Mutating an antibody against a UPF0102 protein

The target is the UPF0102 protein SAMN05444486_101672 from Lentibacter: METKILPKKTTSARQRGATAYHAGLAAESIAQRHYEQAGYTLLVQRWRGKAGEIDLIFSKNDETVFVEVKRARDFSQAVERIGPAQMVRIATAAEEYAARLPKGLLSSMRIDVALVNGTGACHVVKNAFGA

The starting antibody Fv, with its heavy (H:) and light (L:) chains each numbered sequentially and target residues left unprefixed, is: VH: QVQLQQSGADLVRPGASVKLSCTASGFTDTIQYMHWVKQRPEQGLEWIGRIMLNVGLTKYAPKFQDKATLTADTSSNTAYLQLSSLTSEDTAVYYCGRISEEDSWGQGTTLTVSS VL: DIVMTQSQKLMSTSVGDRVSITCKASQIVKKYVAWYQQKPGQSPKPLIYLASKRATGVPDRFTGSGSGTDFTLTINNVQSDDLADYFCLQLGSTPYTFGAGTKLELK

Structure prediction before any mutation:
Amino acid sequence: METKILPKKTTSARQRGATAYHAGLAAESIAQRHYEQAGYTLLVQRWRGKAGEIDLIFSKNDETVFVEVKRARDFSQAVERIGPAQMVRIATAAEEYAARLPKGLLSSMRIDVALVNGTGACHVVKNAFGA
Amino acid sequence: QVQLQQSGADLVRPGASVKLSCTASGFTDTIQYMHWVKQRPEQGLEWIGRIMLNVGLTKYAPKFQDKATLTADTSSNTAYLQLSSLTSEDTAVYYCGRISEEDSWGQGTTLTVSS
Amino acid sequence: DIVMTQSQKLMSTSVGDRVSITCKASQIVKKYVAWYQQKPGQSPKPLIYLASKRATGVPDRFTGSGSGTDFTLTINNVQSDDLADYFCLQLGSTPYTFGAGTKLELK
Repeated sequence: METKILPKKTTSARQRGATAYHAGLAAESIAQRHYEQAGYTLLVQRWRGKAGEIDLIFSKNDETVFVEVKRARDFSQAVERIGPAQMVRIATAAEEYAARLPKGLLSSMRIDVALVNGTGACHVVKNAFGA
Repeated sequence: QVQLQQSGADLVRPGASVKLSCTASGFTDTIQYMHWVKQRPEQGLEWIGRIMLNVGLTKYAPKFQDKATLTADTSSNTAYLQLSSLTSEDTAVYYCGRISEEDSWGQGTTLTVSS
Repeated sequence: DIVMTQSQKLMSTSVGDRVSITCKASQIVKKYVAWYQQKPGQSPKPLIYLASKRATGVPDRFTGSGSGTDFTLTINNVQSDDLADYFCLQLGSTPYTFGAGTKLELK
């Protein structure tokens, strides 16, 4: 639960959760536009599988790209902070989605992390789980 | 064109464990699976399981769930198949393979379990 | 587990013939079937993926067909180099399973 800058004075736990949810939607929209401007076609937003939710799924050139959107103040700290449990969740959900595609698990897949800061800048870490 | 190089033949005693390796050369930007397959003349080809490299996510055939452990070392692009509590039934050729549009298979590792 | 049945264990043929090797899945696997060729002392070589698409470098005399449960590998104009074992593999559901193989020999 990484949140945007929160209003400090009057936030209850419920109000803070609602604020973080809306900030996450804005970050996802920014990432979506970034990918679409790069020629990717959106397949689905916030796709829910049994293992969890994938923020954005795109296709381009017969490759399916699964995107986890993260808010980050400083891109220099990069995606290394995704923990093992979250990596497993995202990868499992990506497999679940890909199994339903025409090529099944022969589908070409990539998992990216899109970092979005408070100014709306978007930085993509391509193939974040492939080394 | 990814090439897969497997570790050499091994002769081991019943009850022991062994760790076979498979090193990939050539790189892609896509998610990479490494599959392991056992081959015996009378039993044919049997899929042991697969591992998603980098993440370590595994799936096993049920009959190998308690026999095999798949691991990977992303820094060396190497996948491992560990076989435990070896018996004569584990004597076989073991292949690693990438099953994709650009399939590739290692040369195979012969494992002999003999007292 | 999905059983892949190759009903012909051994097939004898002549150079120039057309041979069809069949594989039947015990459950629907859509088009998620691959075919492999294996010669003695060698690892399996990919021939067909997604039931009908040829792997890179495979001659067009090898064709694959089928969907659902019934799959066929057809070798047109059989050559002496085609003497091998042929296996199907289903990738529709884990555990992935191979057929028992069909050995192709020349008369």

All structures and binding effects here are computed estimates that no experiment has tested.

Q: What do H:E102D and L:T94D do to the starting design?

A: Computed binding goes up, and the pair enters the working design. Neither position holds a steady target contact before or after, while H:Asn54 loses its packing against Phe129 and H:Val55 against Val88. The contacts do not explain the gain.

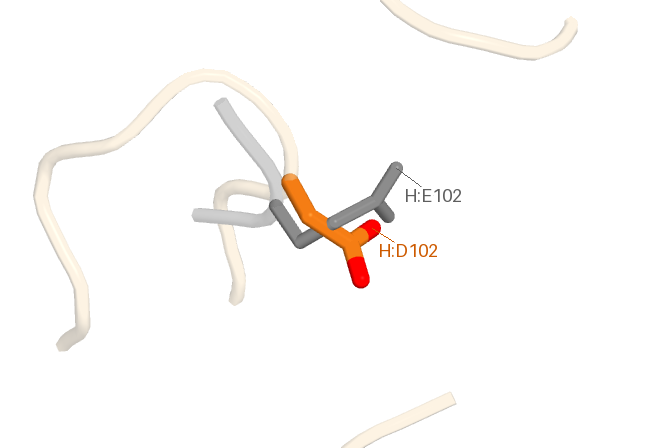
H:E102D, with no target residue near enough to draw; close-ups show old side chains in gray, new ones in orange and target residues in blue. Each close-up shows one of several predicted models, with close polar atoms joined by dashes; a bond that most other predictions lack is treated as absent in the text.

Q: How do H:I31D and H:M52V fare?

A: They are strongly disfavored by the calculation, which finds no reliable binding pose. In the working design, H:Ile31 lies against the target strand at Met109, Arg110 and Ile111, with a backbone hydrogen bond to Met109, and H:Met52 covers Ala91. A charge beside that partly greasy strand could be costly, as could a shorter reach toward Ala91.

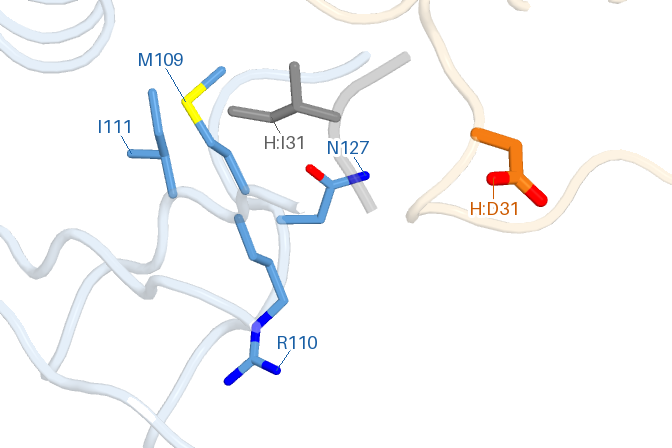
H:I31D overlaid on the earlier pose, with Met109, Arg110, Ile111 and Asn127.

Q: What about H:R50P alone?

A: Computed binding drops sharply, and the complex can no longer be modeled with confidence. H:Arg50, in CDR-H2, forms a salt bridge with Glu95 on a target helix. Proline removes the charge and may also distort the antibody backbone, so the bridge need not be the whole story.

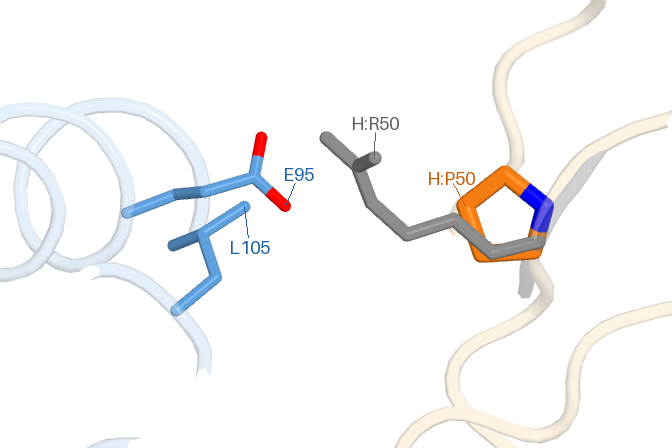
H:R50P overlaid on the earlier pose, with Glu95 and Leu105.

Q: What happens with H:Y33P, H:R50Y and L:L50Y?

A: The combination is computed to be highly unfavorable, with no trustworthy pose. It removes both polar partners of Glu95, the H:Tyr33 hydroxyl and the H:Arg50 charge, which is a plausible cause. It also enlarges L:Leu50, which rests against Lys103 and Leu106, so no single mutation can be blamed.

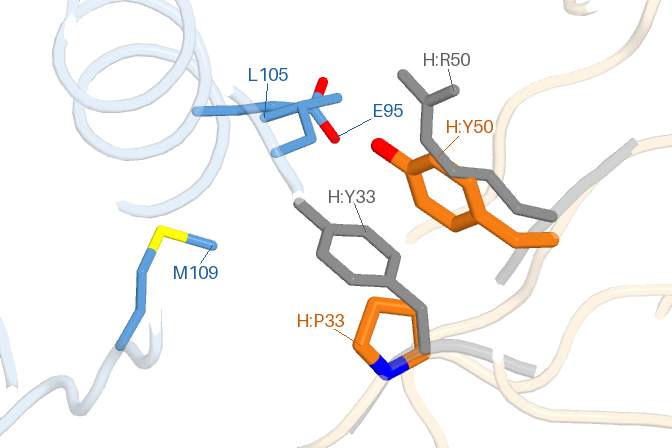
H:Y33P and H:R50Y overlaid on the earlier pose, with Glu95, Leu105 and Met109.

Q: Does L:Y96L make a difference?

A: Computed binding stays about level, and the mutation is not kept. The CDR-L3 tyrosine only grazes Leu105, whereas leucine packs against it. H:Arg50 also reaches Leu105, and H:Lys59 gains a salt bridge to Glu95, yet the added contacts bring no clear predicted benefit.

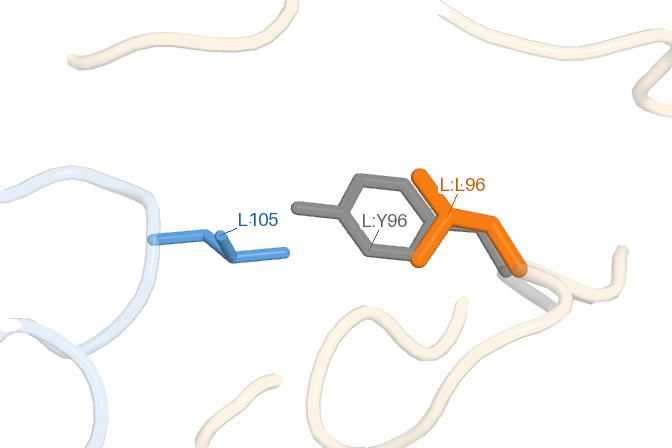
L:Y96L beside target Leu105.

Q: Where do H:D29E, H:Y33F and L:Y96V lead?

A: Computed binding goes down steeply. H:Phe33 sits against Glu95 and Met109 but lacks the hydroxyl that hydrogen bonds to Glu95, a likely contributor. H:Glu29 stays as peripheral as the aspartate, and L:Val96 loses touch with Leu105. Elsewhere, L:Tyr32 lets go of Pro102 and H:Glu101 stops packing against Lys103, although H:Leu57 picks up Thr92.

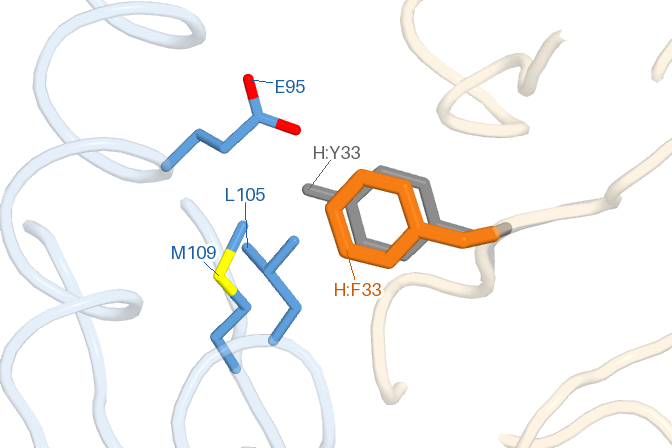
H:Y33F with Glu95, Leu105 and Met109.

Q: What is the effect of H:S100P, L:Y32H and L:L91D?

A: The set is roughly neutral in the calculation and is left behind. L:Tyr32 hydrogen bonds to the backbone of Leu101 and Pro102 and lies along the loop through Gly104, while histidine keeps only Lys103. L:Asp91 gives up Leu106, and H:Glu101 loses its salt bridge to Lys103. New nonpolar contacts, H:Pro100 with Leu106 and H:Tyr33 with Leu105, may offset those losses.

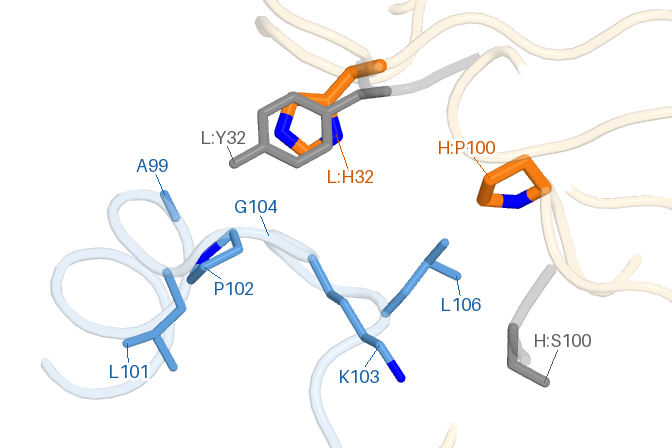
L:Y32H and H:S100P with Ala99, Leu101 through Gly104, and Leu106.

Q: What does H:N54G do?

A: It is computed to be favorable and joins the working design. Asparagine hydrogen bonds to Asn127 and touches Gly130, whereas glycine merely brushes Phe129, Gly130 and Ala131. H:Val55 regains Val88, so glycine may let CDR-H2 settle more comfortably. The gain comes even though H:Tyr33 leaves Met109 and the salt bridge from H:Arg50 to Glu95 drops out.

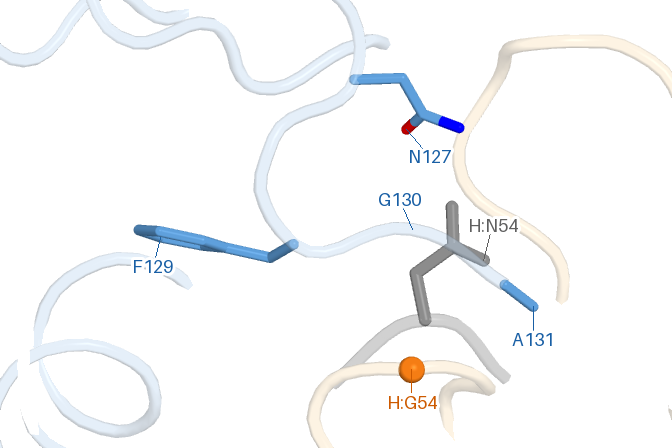
H:N54G with Asn127, Phe129, Gly130 and Ala131.

Q: How does the design respond to H:Y33L, H:G54L and L:L50I?

A: The calculation heavily disfavors them and yields no dependable pose. Leucine cannot replace the hydrogen bond from H:Tyr33 to Glu95, which again may matter. Added bulk at H:54 near Phe129, or a different branching at L:50 against Lys103 and Leu106, could also contribute.

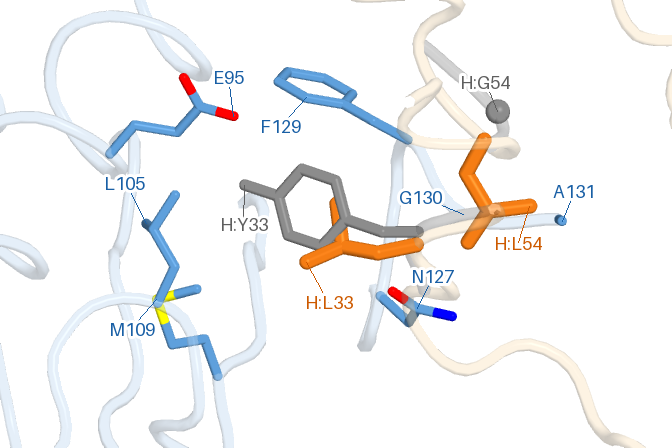
H:Y33L and H:G54L overlaid on the earlier pose, with Glu95, Leu105, Met109, Asn127 and Phe129 through Ala131.

Q: What comes of H:V55H and L:Y96W?

A: Computed binding falls a long way. H:Val55 fits a hydrophobic patch made of Met87, Val88, Ala91 and Phe129. The larger, more polar histidine loses Met87 and Val88 and reaches Ile111, which suggests a poorer fit. L:Trp96 packs against Leu105 and the H:Arg50 salt bridge returns, but the tryptophan's bulk may carry a cost of its own.

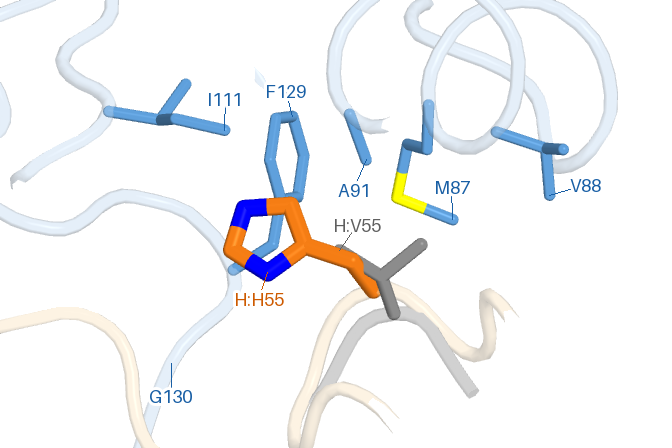
H:V55H with Met87, Val88, Ala91, Ile111, Phe129 and Gly130.

Q: What about H:G54Q, L:Y32L and L:L91Q?

A: Computed binding is essentially unchanged, so the working design stands. H:Gln54 rests on Phe129 and Gly130, L:Gln91 keeps the Leu106 contact, and L:Leu32 holds Lys103 without the tyrosine's hydrogen bonds. H:Arg50 regains its salt bridge, while H:Thr74 stops packing against Ala131 and H:Glu101 against Lys103. These positions may be tolerant, or the effects may cancel.

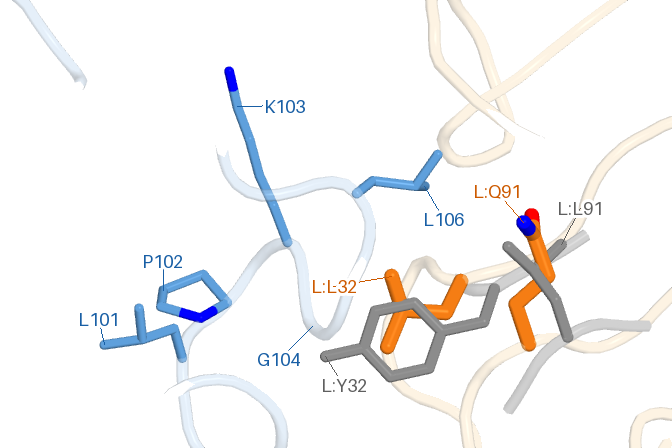
L:Y32L and L:L91Q with Leu101 through Gly104, and Leu106.

Q: What does H:V55I do on its own?

A: It is disfavored by the calculation. Isoleucine keeps Val88, Ala91 and Phe129, loses Met87, and adds a backbone hydrogen bond to Phe129. These contacts offer no clear reason for the decline, but the patch may have little room for an extra carbon.

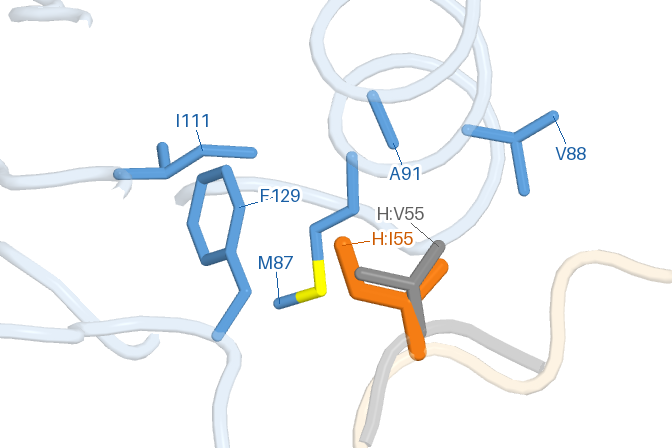
H:V55I with Met87, Val88, Ala91, Ile111 and Phe129.

Q: How do L:K30R, L:Y32L and L:K53E fare?

A: Computed binding goes up, and all three pass into the working design. L:Lys30 has no steady contact, but arginine hydrogen bonds to the backbone of Ala99 and Leu101, where a helix ends and exposed carbonyls suit its guanidinium group. That may make up for the bonds lost with L:Tyr32, while L:Leu32 still covers Lys103 and Gly104. L:Glu53, like the lysine before it, makes no lasting contact, and the H:Arg50 salt bridge returns. The trial does not isolate any one mutation's share.

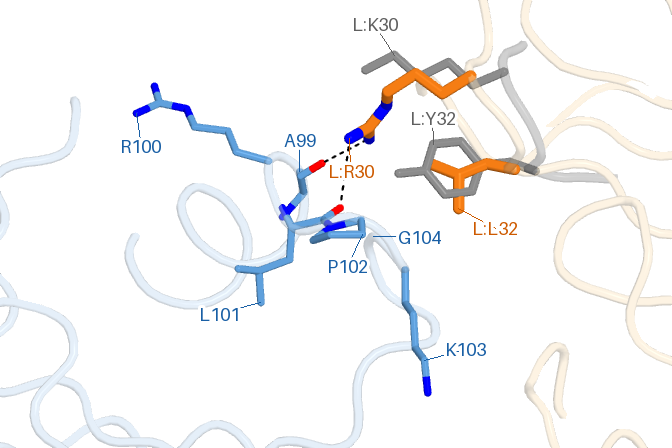
L:Y32L and L:K30R with the target stretch from Ala99 to Gly104.

Q: What follows from H:T30L and H:V55K?

A: The pair is computed to be unfavorable. H:Leu30 turns a glancing contact into packing against Glu63, whose charge it cannot satisfy. H:Lys55 keeps Phe129, including the backbone hydrogen bond that valine now makes too, but trades Val88 and Ala91 for Met87. A long, charged side chain probably suits this patch poorly.

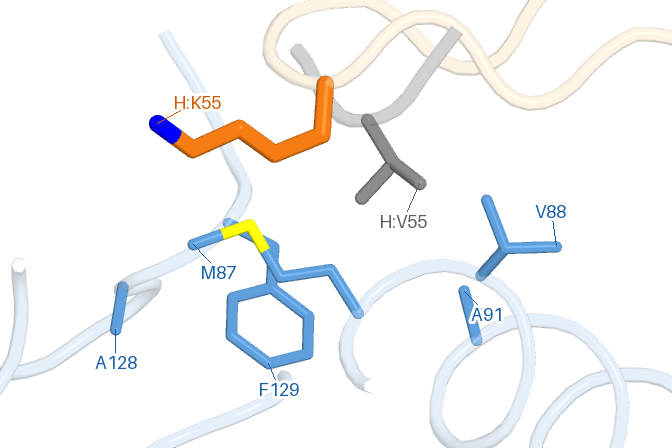
H:V55K with Met87, Val88, Ala91, Ala128 and Phe129.

Q: What do H:Y33F and L:L32P do?

A: Computed binding goes down. H:Phe33 gains Leu105 and Met109 but loses the hydrogen bond to Glu95. L:Pro32 only skims the loop that leucine covers, and L:Arg30 loses its bond to Leu101. Either mutation could account for the decline.

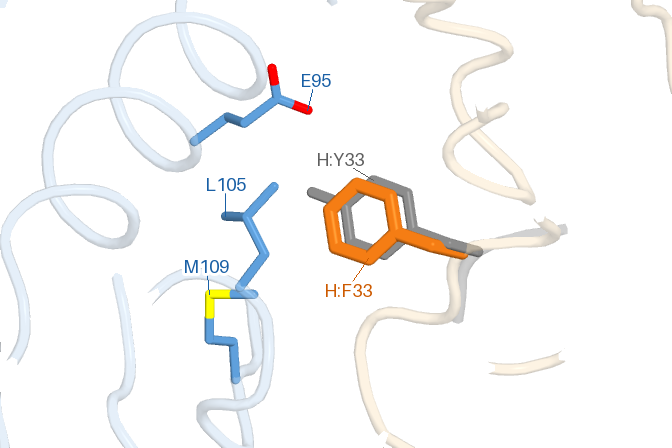
H:Y33F among target residues Glu95, Leu105 and Met109.

The best design overall carries H:N54G, H:E102D, L:K30R, L:Y32L, L:K53E and L:T94D. It has a confidently modeled interface and is predicted to bind far better than the start: VH: QVQLQQSGADLVRPGASVKLSCTASGFTDTIQYMHWVKQRPEQGLEWIGRIMLGVGLTKYAPKFQDKATLTADTSSNTAYLQLSSLTSEDTAVYYCGRISEDDSWGQGTTLTVSS VL: DIVMTQSQKLMSTSVGDRVSITCKASQIVRKLVAWYQQKPGQSPKPLIYLASERATGVPDRFTGSGSGTDFTLTINNVQSDDLADYFCLQLGSDPYTFGAGTKLELK

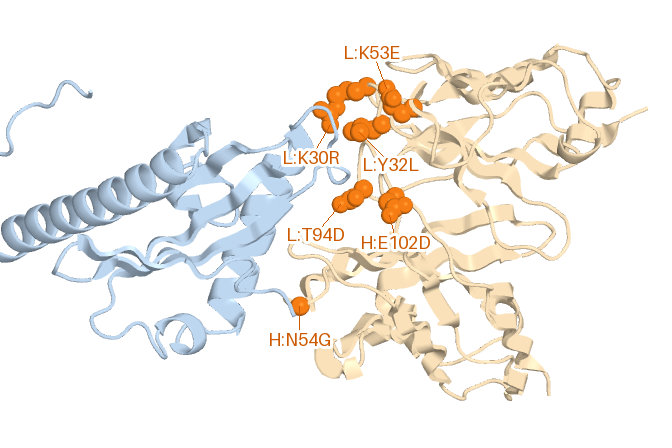
The final complex, with the target in pale blue, the binder in pale orange and side chains that differ from the start as orange spheres.

So what does this target want? The predictions favor polar partners for Glu95: a tyrosine hydroxyl at H:33 and an arginine at H:50. They favor hydrophobic side chains at H:Ile31, along the Met109 strand, and at H:Met52 and H:Leu57, over Ala91. A compact valine suits H:55, against Val88, Ala91 and Phe129, with glycine preferred to asparagine at H:54.

Along the target stretch from Ala99 to Leu106, the favored design uses L:Arg30 to hydrogen bond to the backbone, H:Glu101 to pair with Lys103, and leucines at L:32, L:50 and L:91 for packing, though L:32 and L:91 appear fairly tolerant.

The predictions argue against proline at H:50 and larger side chains at H:55. Losing the H:33 hydroxyl or putting a charge at H:31 also looks risky, although those changes appear only alongside other mutations.